# Fitting a nanobody to a DUF6916 domain-containing protein

This site on a DUF6916 domain-containing protein from Alphaproteobacteria mixes two kinds of chemistry. Arginines, a lysine and aspartates lie among isoleucines and a valine, so a binder must cover nonpolar surface without stranding the charges beside it. All structures and binding effects here are computed predictions, not laboratory measurements.

Target sequence: MNERLLQIEDFKPHVGEIVRFKGTRFAFPLDRIISDRRRLPKGAKRRPFILIFRGAKEREHLPDGIYECEIEGGPTHQIYVNPIHTPEPEWQEYQAVFT

Starting nanobody: EVQLVESGGGLVQAGDSLRLSCTASGRTVSDDSMAWFRQAPGKEREFVSVIDVEFGYIDYADSVRGRFSISADSAKNTVYLQMNSLKPEDTAVYYCAVDTGWIRLGRPGPKDYDHWGQGTQVTVSS

In silico complex, binder last:
Amino acid sequence: MNERLLQIEDFKPHVGEIVRFKGTRFAFPLDRIISDRRRLPKGAKRRPFILIFRGAKEREHLPDGIYECEIEGGPTHQIYVNPIHTPEPEWQEYQAVFT
Amino acid sequence: EVQLVESGGGLVQAGDSLRLSCTASGRTVSDDSMAWFRQAPGKEREFVSVIDVEFGYIDYADSVRGRFSISADSAKNTVYLQMNSLKPEDTAVYYCAVDTGWIRLGRPGPKDYDHWGQGTQVTVSS
Repeated sequence: MNERLLQIEDFKPHVGEIVRFKGTRFAFPLDRIISDRRRLPKGAKRRPFILIFRGAKEREHLPDGIYECEIEGGPTHQIYVNPIHTPEPEWQEYQAVFT
Repeated sequence: EVQLVESGGGLVQAGDSLRLSCTASGRTVSDDSMAWFRQAPGKEREFVSVIDVEFGYIDYADSVRGRFSISADSAKNTVYLQMNSLKPEDTAVYYCAVDTGWIRLGRPGPKDYDHWGQGTQVTVSS
């Protein structure tokens, strides 16, 4: 089964929706999508983008890894996700980078 | 040079409506993420609404959802904030802001924006 490259458009309708990380207790809203609006390099297969997930700060965090990410009421994707430095003490953010 | 000019503020009664305008120069409103923020006396600047015309994205702060509506008119290079059912707690200076060169879908903070207008005062009396 061939998988196509994921695009911003696959995630745009789901900004603000809860994403469940299957096989874990973690679920976080997709807080935002970030990308550089500059012109793409010649030969680029997609505009790069970053998903940011935001959860409450807890003693445990989601470790970096590949997860089956289930969007409530929507599709499931396998995505590499890692925690990122989060200056606000009440939150923990995670990123998924698509190049 | 990017410049943003807000207008449409004023003194109104609770329950009234106002429409704020933000006219841009140096950038096209459909090419950037544009937002409204507000700042009440003694408080930090807080997010109100965001629009990204290219990606068809609109969001609102929970406190204004259902009462405020953001839109853009590309021909006039202007973003609007229609504010209905105004309450005294909506009293603030309203700022429009733009983040040049980035696509931001979601609820941004003030640190994400590099250009700001001068602000327009909205005062809602009871």

Numbering is sequential along each chain, not by an antibody scheme. Initially, binder CDR3 residues Gly101, Ile103 and Leu105 form backbone hydrogen bonds with target Arg37, Ser35 and Ile33, respectively, while CDR2 residues Asp52 and Glu54 form salt bridges with target Arg37. Each candidate is built on and compared with the template, the best design so far.

## 1. p.Arg104Tyr/p.Leu105Gly/p.Gly106Pro

Predicted affinity falls sharply with these CDR3 changes, and no reliable pose emerges. In the template, binder Leu105 rests against target Lys12 and Ile33, while its two neighbors make only marginal contact. Losing the leucine or reshaping the loop could be responsible.

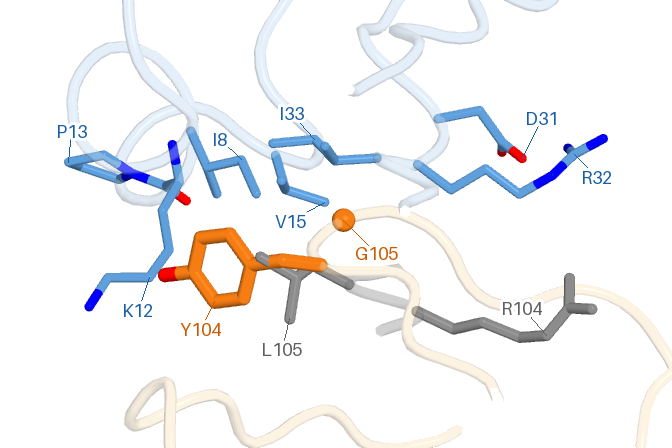
p.Leu105Gly/p.Arg104Tyr overlaid on the template pose, with old side chains gray, new ones orange and target residues, including Lys12 and Ile33, blue. Each close-up shows one of several predicted models, with close polar atoms joined by dashes; the description keeps to bonds found in a majority of the models.

## 2. p.Val29Phe/p.Ser33Asp/p.Trp102Phe

Computed binding goes down. Binder Trp102 spans target Ile34, Ser35 and Asp36, whereas phenylalanine covers only Asp36. In CDR1, position 29 still lacks a steady contact and position 33 still grazes target Arg37, making the smaller ring the likeliest cause.

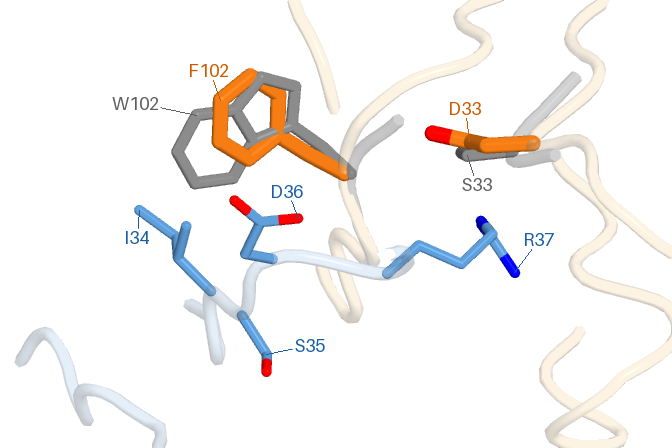
p.Trp102Phe/p.Ser33Asp beside target Ile34 through Arg37.

## 3. p.Tyr57Ile/p.Trp102Asp/p.Leu105Ser

The calculation strongly disfavors this candidate and cannot place it reliably. The changes replace binder side chains that cover target Val15, Ile34 through Asp36, and Lys12 and Ile33, respectively. Small polar groups at 102 and 105 probably supply too little nonpolar surface.

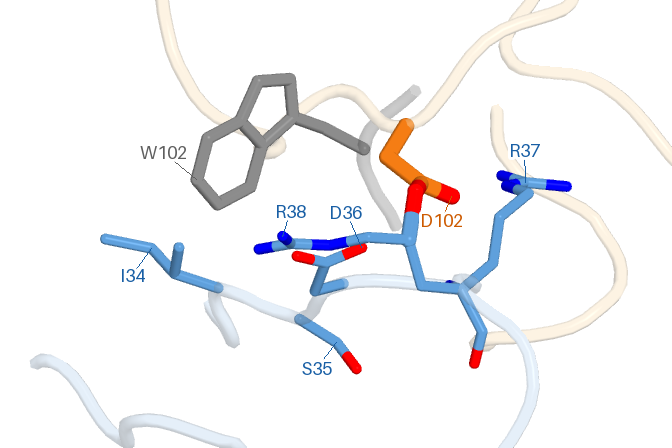
p.Trp102Asp near target Ile34 through Arg38.

## 4. p.Asp52Asn/p.Ile103Lys/p.Gly106Arg

Predicted binding is greatly reduced, leaving the pose uncertain. Binder position 52 loses the charge that pairs with target Arg37, and CDR3 gains two positive charges, one replacing the isoleucine against that same arginine. Repulsion is a plausible explanation.

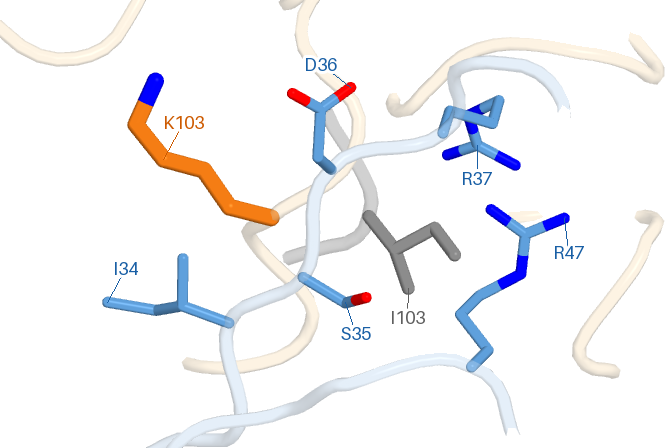
p.Ile103Lys overlaid on the template pose near target Ser35, Arg37 and Arg47.

## 5. p.Tyr57Thr

Predicted affinity is much lower after this single CDR2 change, with no dependable pose. Binder Tyr57 lies against target Val15 in the template, and threonine may be too short to reach it.

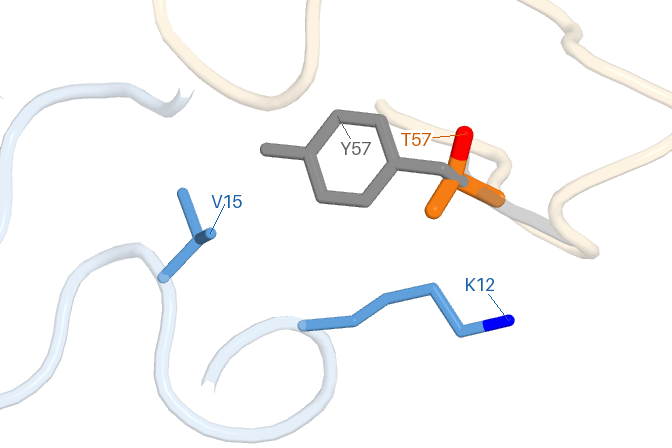
p.Tyr57Thr with target Lys12 and Val15.

## 6. p.Leu105Ile

Predicted affinity rises, and this candidate becomes the template. Binder residue 105 keeps its backbone bond to target Ile33 and its contact with Lys12, but its packing shifts from Ile33 to Val15. Binder Ile103 also gains contact with target Arg47. Branching closer to the backbone may suit this extended stretch of CDR3.

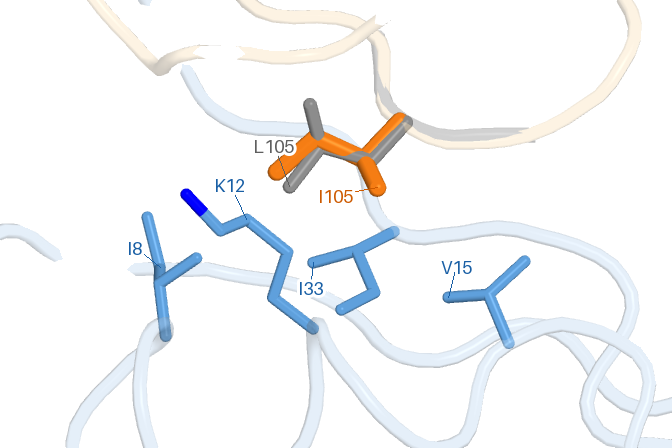
p.Leu105Ile among target Ile8, Lys12, Val15 and Ile33.

## 7. p.Ser33Asp/p.Val53Leu/p.Ile105Tyr

Computed binding goes down steeply, and the pose is unresolved. Binder Ser33 and Val53 have little or no target contact, and Asp33 is compatible with a pose in candidate 2. Suspicion therefore falls on the bulky tyrosine replacing Ile105 beside target Lys12 and Val15, although its effect is not isolated.

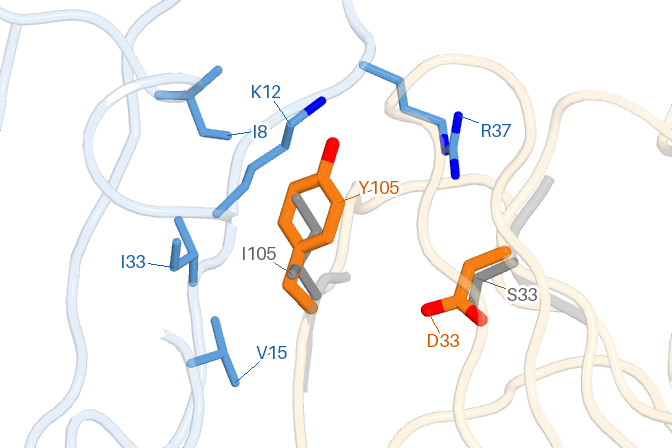
p.Ile105Tyr/p.Ser33Asp with target Lys12, Val15, Ile33 and Arg37.

## 8. p.Asp32Asn/p.Phe55Leu/p.Ile103Glu

This combination is heavily disfavored by the calculation and has no trustworthy pose. In the template, binder Asp32 skims target Arg37, Phe55 bonds to Lys12 through its backbone, and Ile103 lies against Ser35, Arg37 and Arg47. Glutamate complements arginine in charge but may fail to replace that packing.

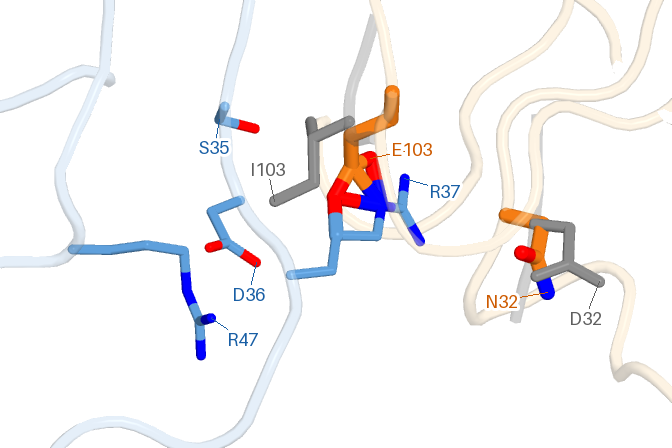
p.Ile103Glu/p.Asp32Asn near target Ser35, Arg37 and Arg47.

## 9. p.Ser33Gln/p.Phe55Gln/p.Gly101Asn

Predicted binding is greatly improved, and all three changes enter the template. Binder Gln55 keeps the backbone bond to target Lys12 and adds another hydrogen bond to it, as suits an amide beside a lysine. Binder Gln33 still only grazes target Arg37, and Asn101 retains the backbone bond there.

Elsewhere, binder Arg107 now packs against target Asp31 and forms a salt bridge with it, though it also nears the like-charged target Arg32. Binder Ile103 loses its contact with target Arg47. This comparison alone cannot divide the credit.

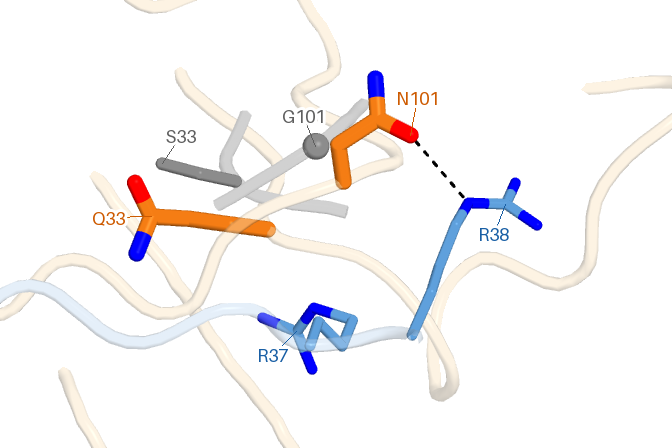
p.Gly101Asn/p.Ser33Gln beside target Arg37 and Arg38.

## 10. p.Gln55Phe

Restoring phenylalanine makes predicted affinity fall sharply. The extra hydrogen bond to target Lys12 disappears, as does the packing of binder Arg107 against target Asp31. This reversal isolates Gln55 as important in the template, probably because its amide gives the lysine a polar partner.

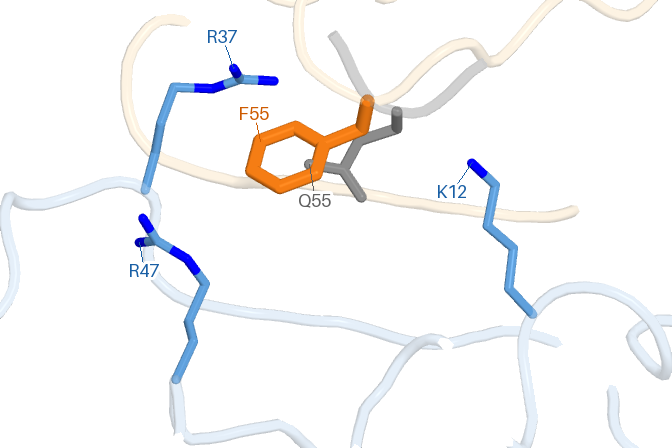
p.Gln55Phe with target Lys12, Arg37 and Arg47.

## 11. p.Arg104Thr

Predicted binding is much reduced. Binder Arg104 only brushes target Ile33 and Ile34, while threonine makes contact with target Arg32. The contacts do not explain the loss.

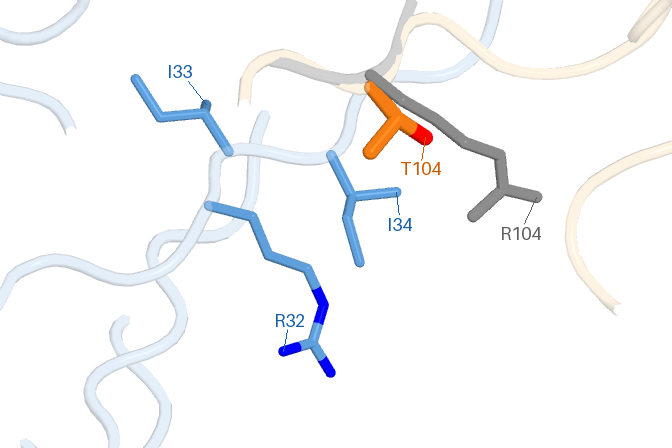
p.Arg104Thr beside target Arg32, Ile33 and Ile34.

## 12. p.Ile105Phe

With phenylalanine here, predicted affinity is lower. Binder Ile105 now sits against target Val15 and Ile33, and the ring keeps Ile33 but trades Val15 for Ile8 and Lys12. Binder Gln55 also loses a hydrogen bond to target Lys12, suggesting that the added bulk disturbs that pairing.

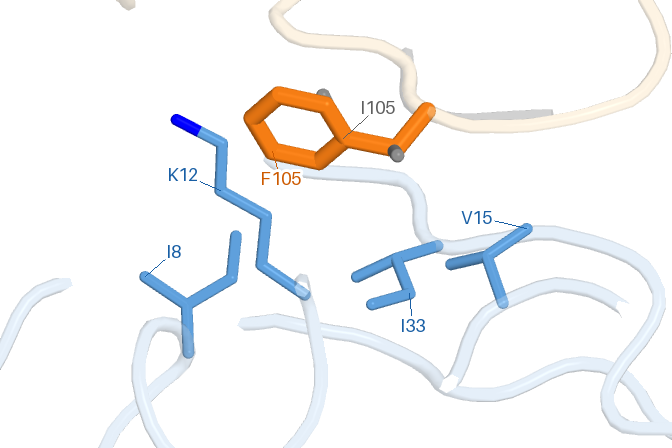
p.Ile105Phe among target Ile8, Lys12, Val15 and Ile33.

## 13. p.Ile105Pro

The calculation strongly disfavors proline and yields no credible pose. Binder Ile105 forms a backbone hydrogen bond with target Ile33. Proline lacks an amide hydrogen and restricts the backbone, so it probably disrupts pairing with the target strand.

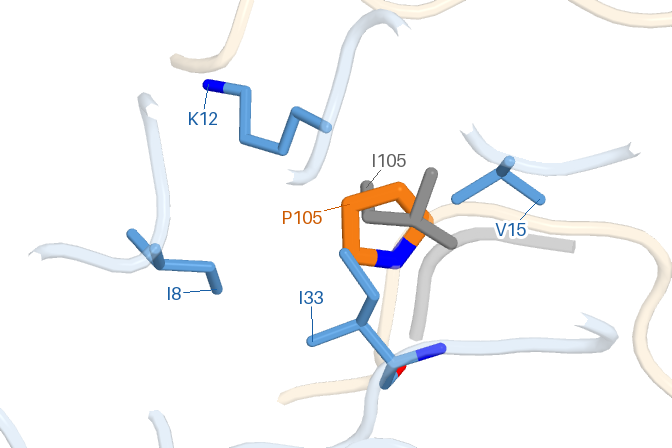
p.Ile105Pro overlaid on the template pose near target Val15 and Ile33.

## 14. p.Asp31Glu/p.Asp52Ala/p.Ile105Leu

Computed binding goes far down, with no settled pose. In the template, binder Asp31 and Asp52 both engage target Arg37, by a backbone bond and a salt bridge. Since the starting design accommodates Leu105, the missing Asp52 charge is a reasonable, unproven suspect.

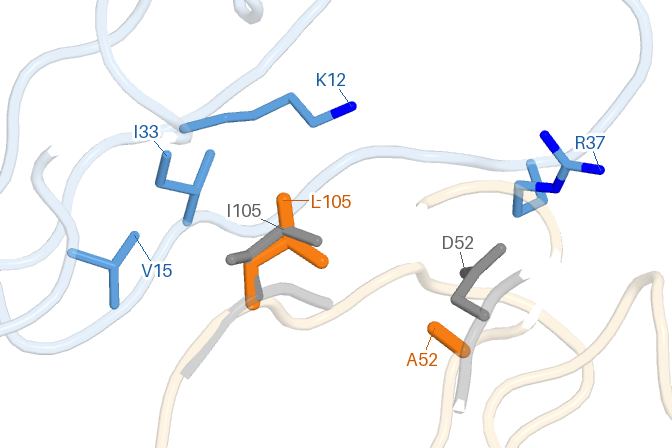
p.Ile105Leu/p.Asp52Ala with target Lys12, Val15, Ile33 and Arg37.

## 15. p.Asp32Trp/p.Trp102Glu/p.Ile105Trp

Predicted affinity is far lower, and placement is uncertain. Binder Asp32 is peripheral, but the change at 102 swaps a broad ring for an acid near target Asp36. Tryptophan at 105 may also crowd target Val15 and Ile33.

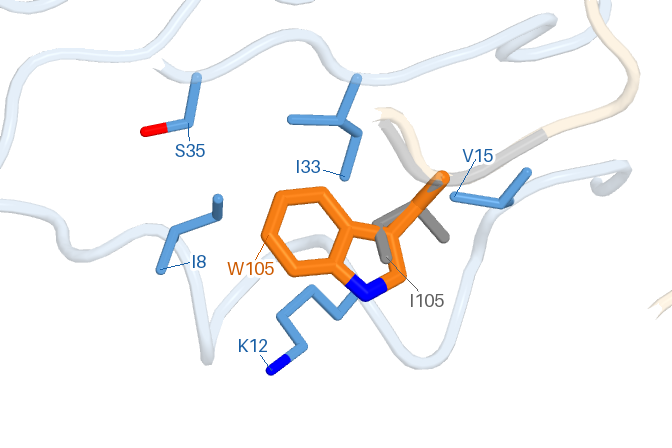
p.Ile105Trp near target Ile8, Lys12, Val15 and Ile33.

## 16. p.Trp102Glu/p.Ile103Glu/p.Ile105Met

Predicted binding is severely reduced, without a reliable pose. The three original binder side chains cover target Val15 and the stretch from Ile33 to Arg37. Two adjacent glutamates probably sacrifice much of that cover and are costly to remove from water.

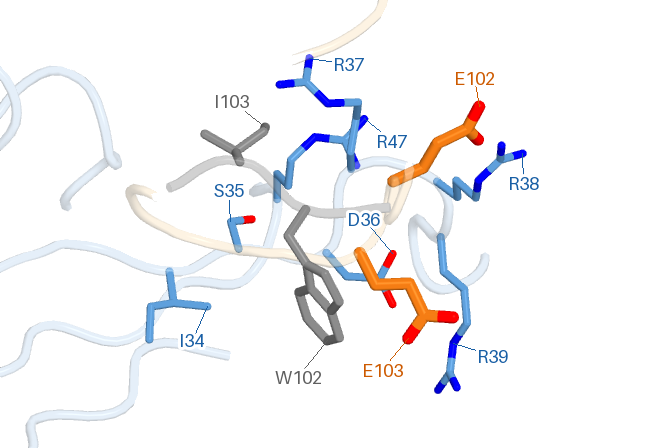
p.Ile103Glu/p.Trp102Glu overlaid on the template pose near target Ile34 through Arg39 and Arg47.

## 17. p.Trp102Leu

Predicted affinity falls. Binder Leu102 keeps the backbone bond to target Arg37 but loses the packing along Ile34, Ser35 and Asp36. Hydrophobicity alone appears insufficient without the breadth of tryptophan.

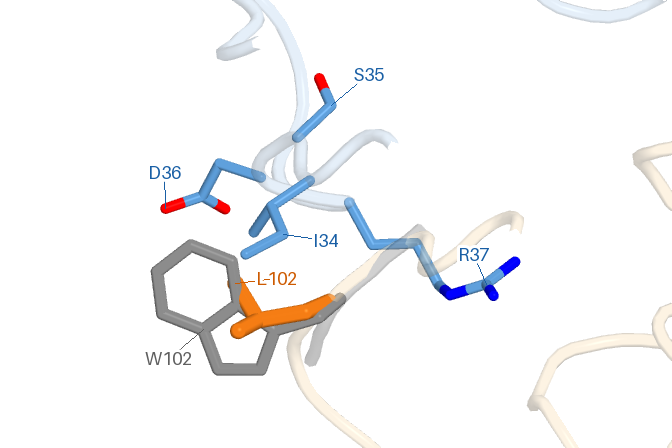
p.Trp102Leu beside target Ile34 through Arg37.

## The resulting design

The best design is candidate 9, which carries p.Ser33Gln/p.Phe55Gln/p.Gly101Asn/p.Leu105Ile relative to the start. Its predicted affinity is much higher, and its interface is modelled with confidence.

Final sequence: EVQLVESGGGLVQAGDSLRLSCTASGRTVSDDQMAWFRQAPGKEREFVSVIDVEQGYIDYADSVRGRFSISADSAKNTVYLQMNSLKPEDTAVYYCAVDTNWIRIGRPGPKDYDHWGQGTQVTVSS

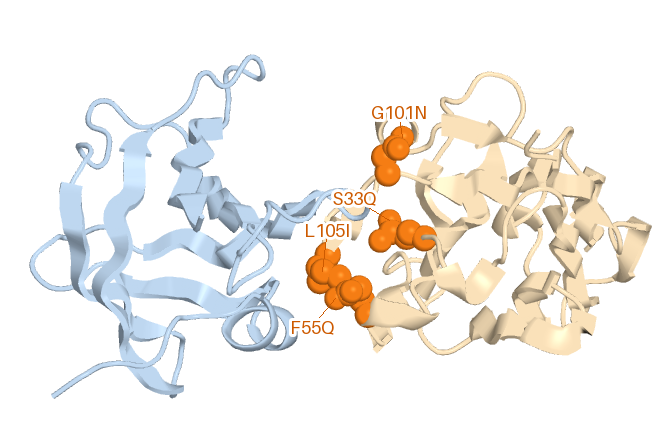
The final complex, with the target pale blue, the binder pale orange and the side chains that differ from the start as orange spheres.

## What this target wants

The predictions favor a CDR3 whose backbone pairs with target Arg37, Ser35 and Ile33 through binder positions 101, 103 and 105. Its preferred side chains are a broad tryptophan at 102 and a compact isoleucine at 105, with Ile103 retained between them.

Around this core, they favor polar partners for the target's charges: binder Gln55 for target Lys12, binder Asp52 and Glu54 for target Arg37, and binder Arg107 for target Asp31. Of these, only Gln55 is tested alone. Binder Tyr57 and Arg104 are also worth keeping: neither is a main contact in the final complex, but threonine at either position is strongly disfavored where tried.

The predictions argue against proline or aromatic bulk at binder position 105 and smaller side chains at 102. On the weaker evidence of combined changes, they also argue against placing a charge at 103 or removing the acid at 52.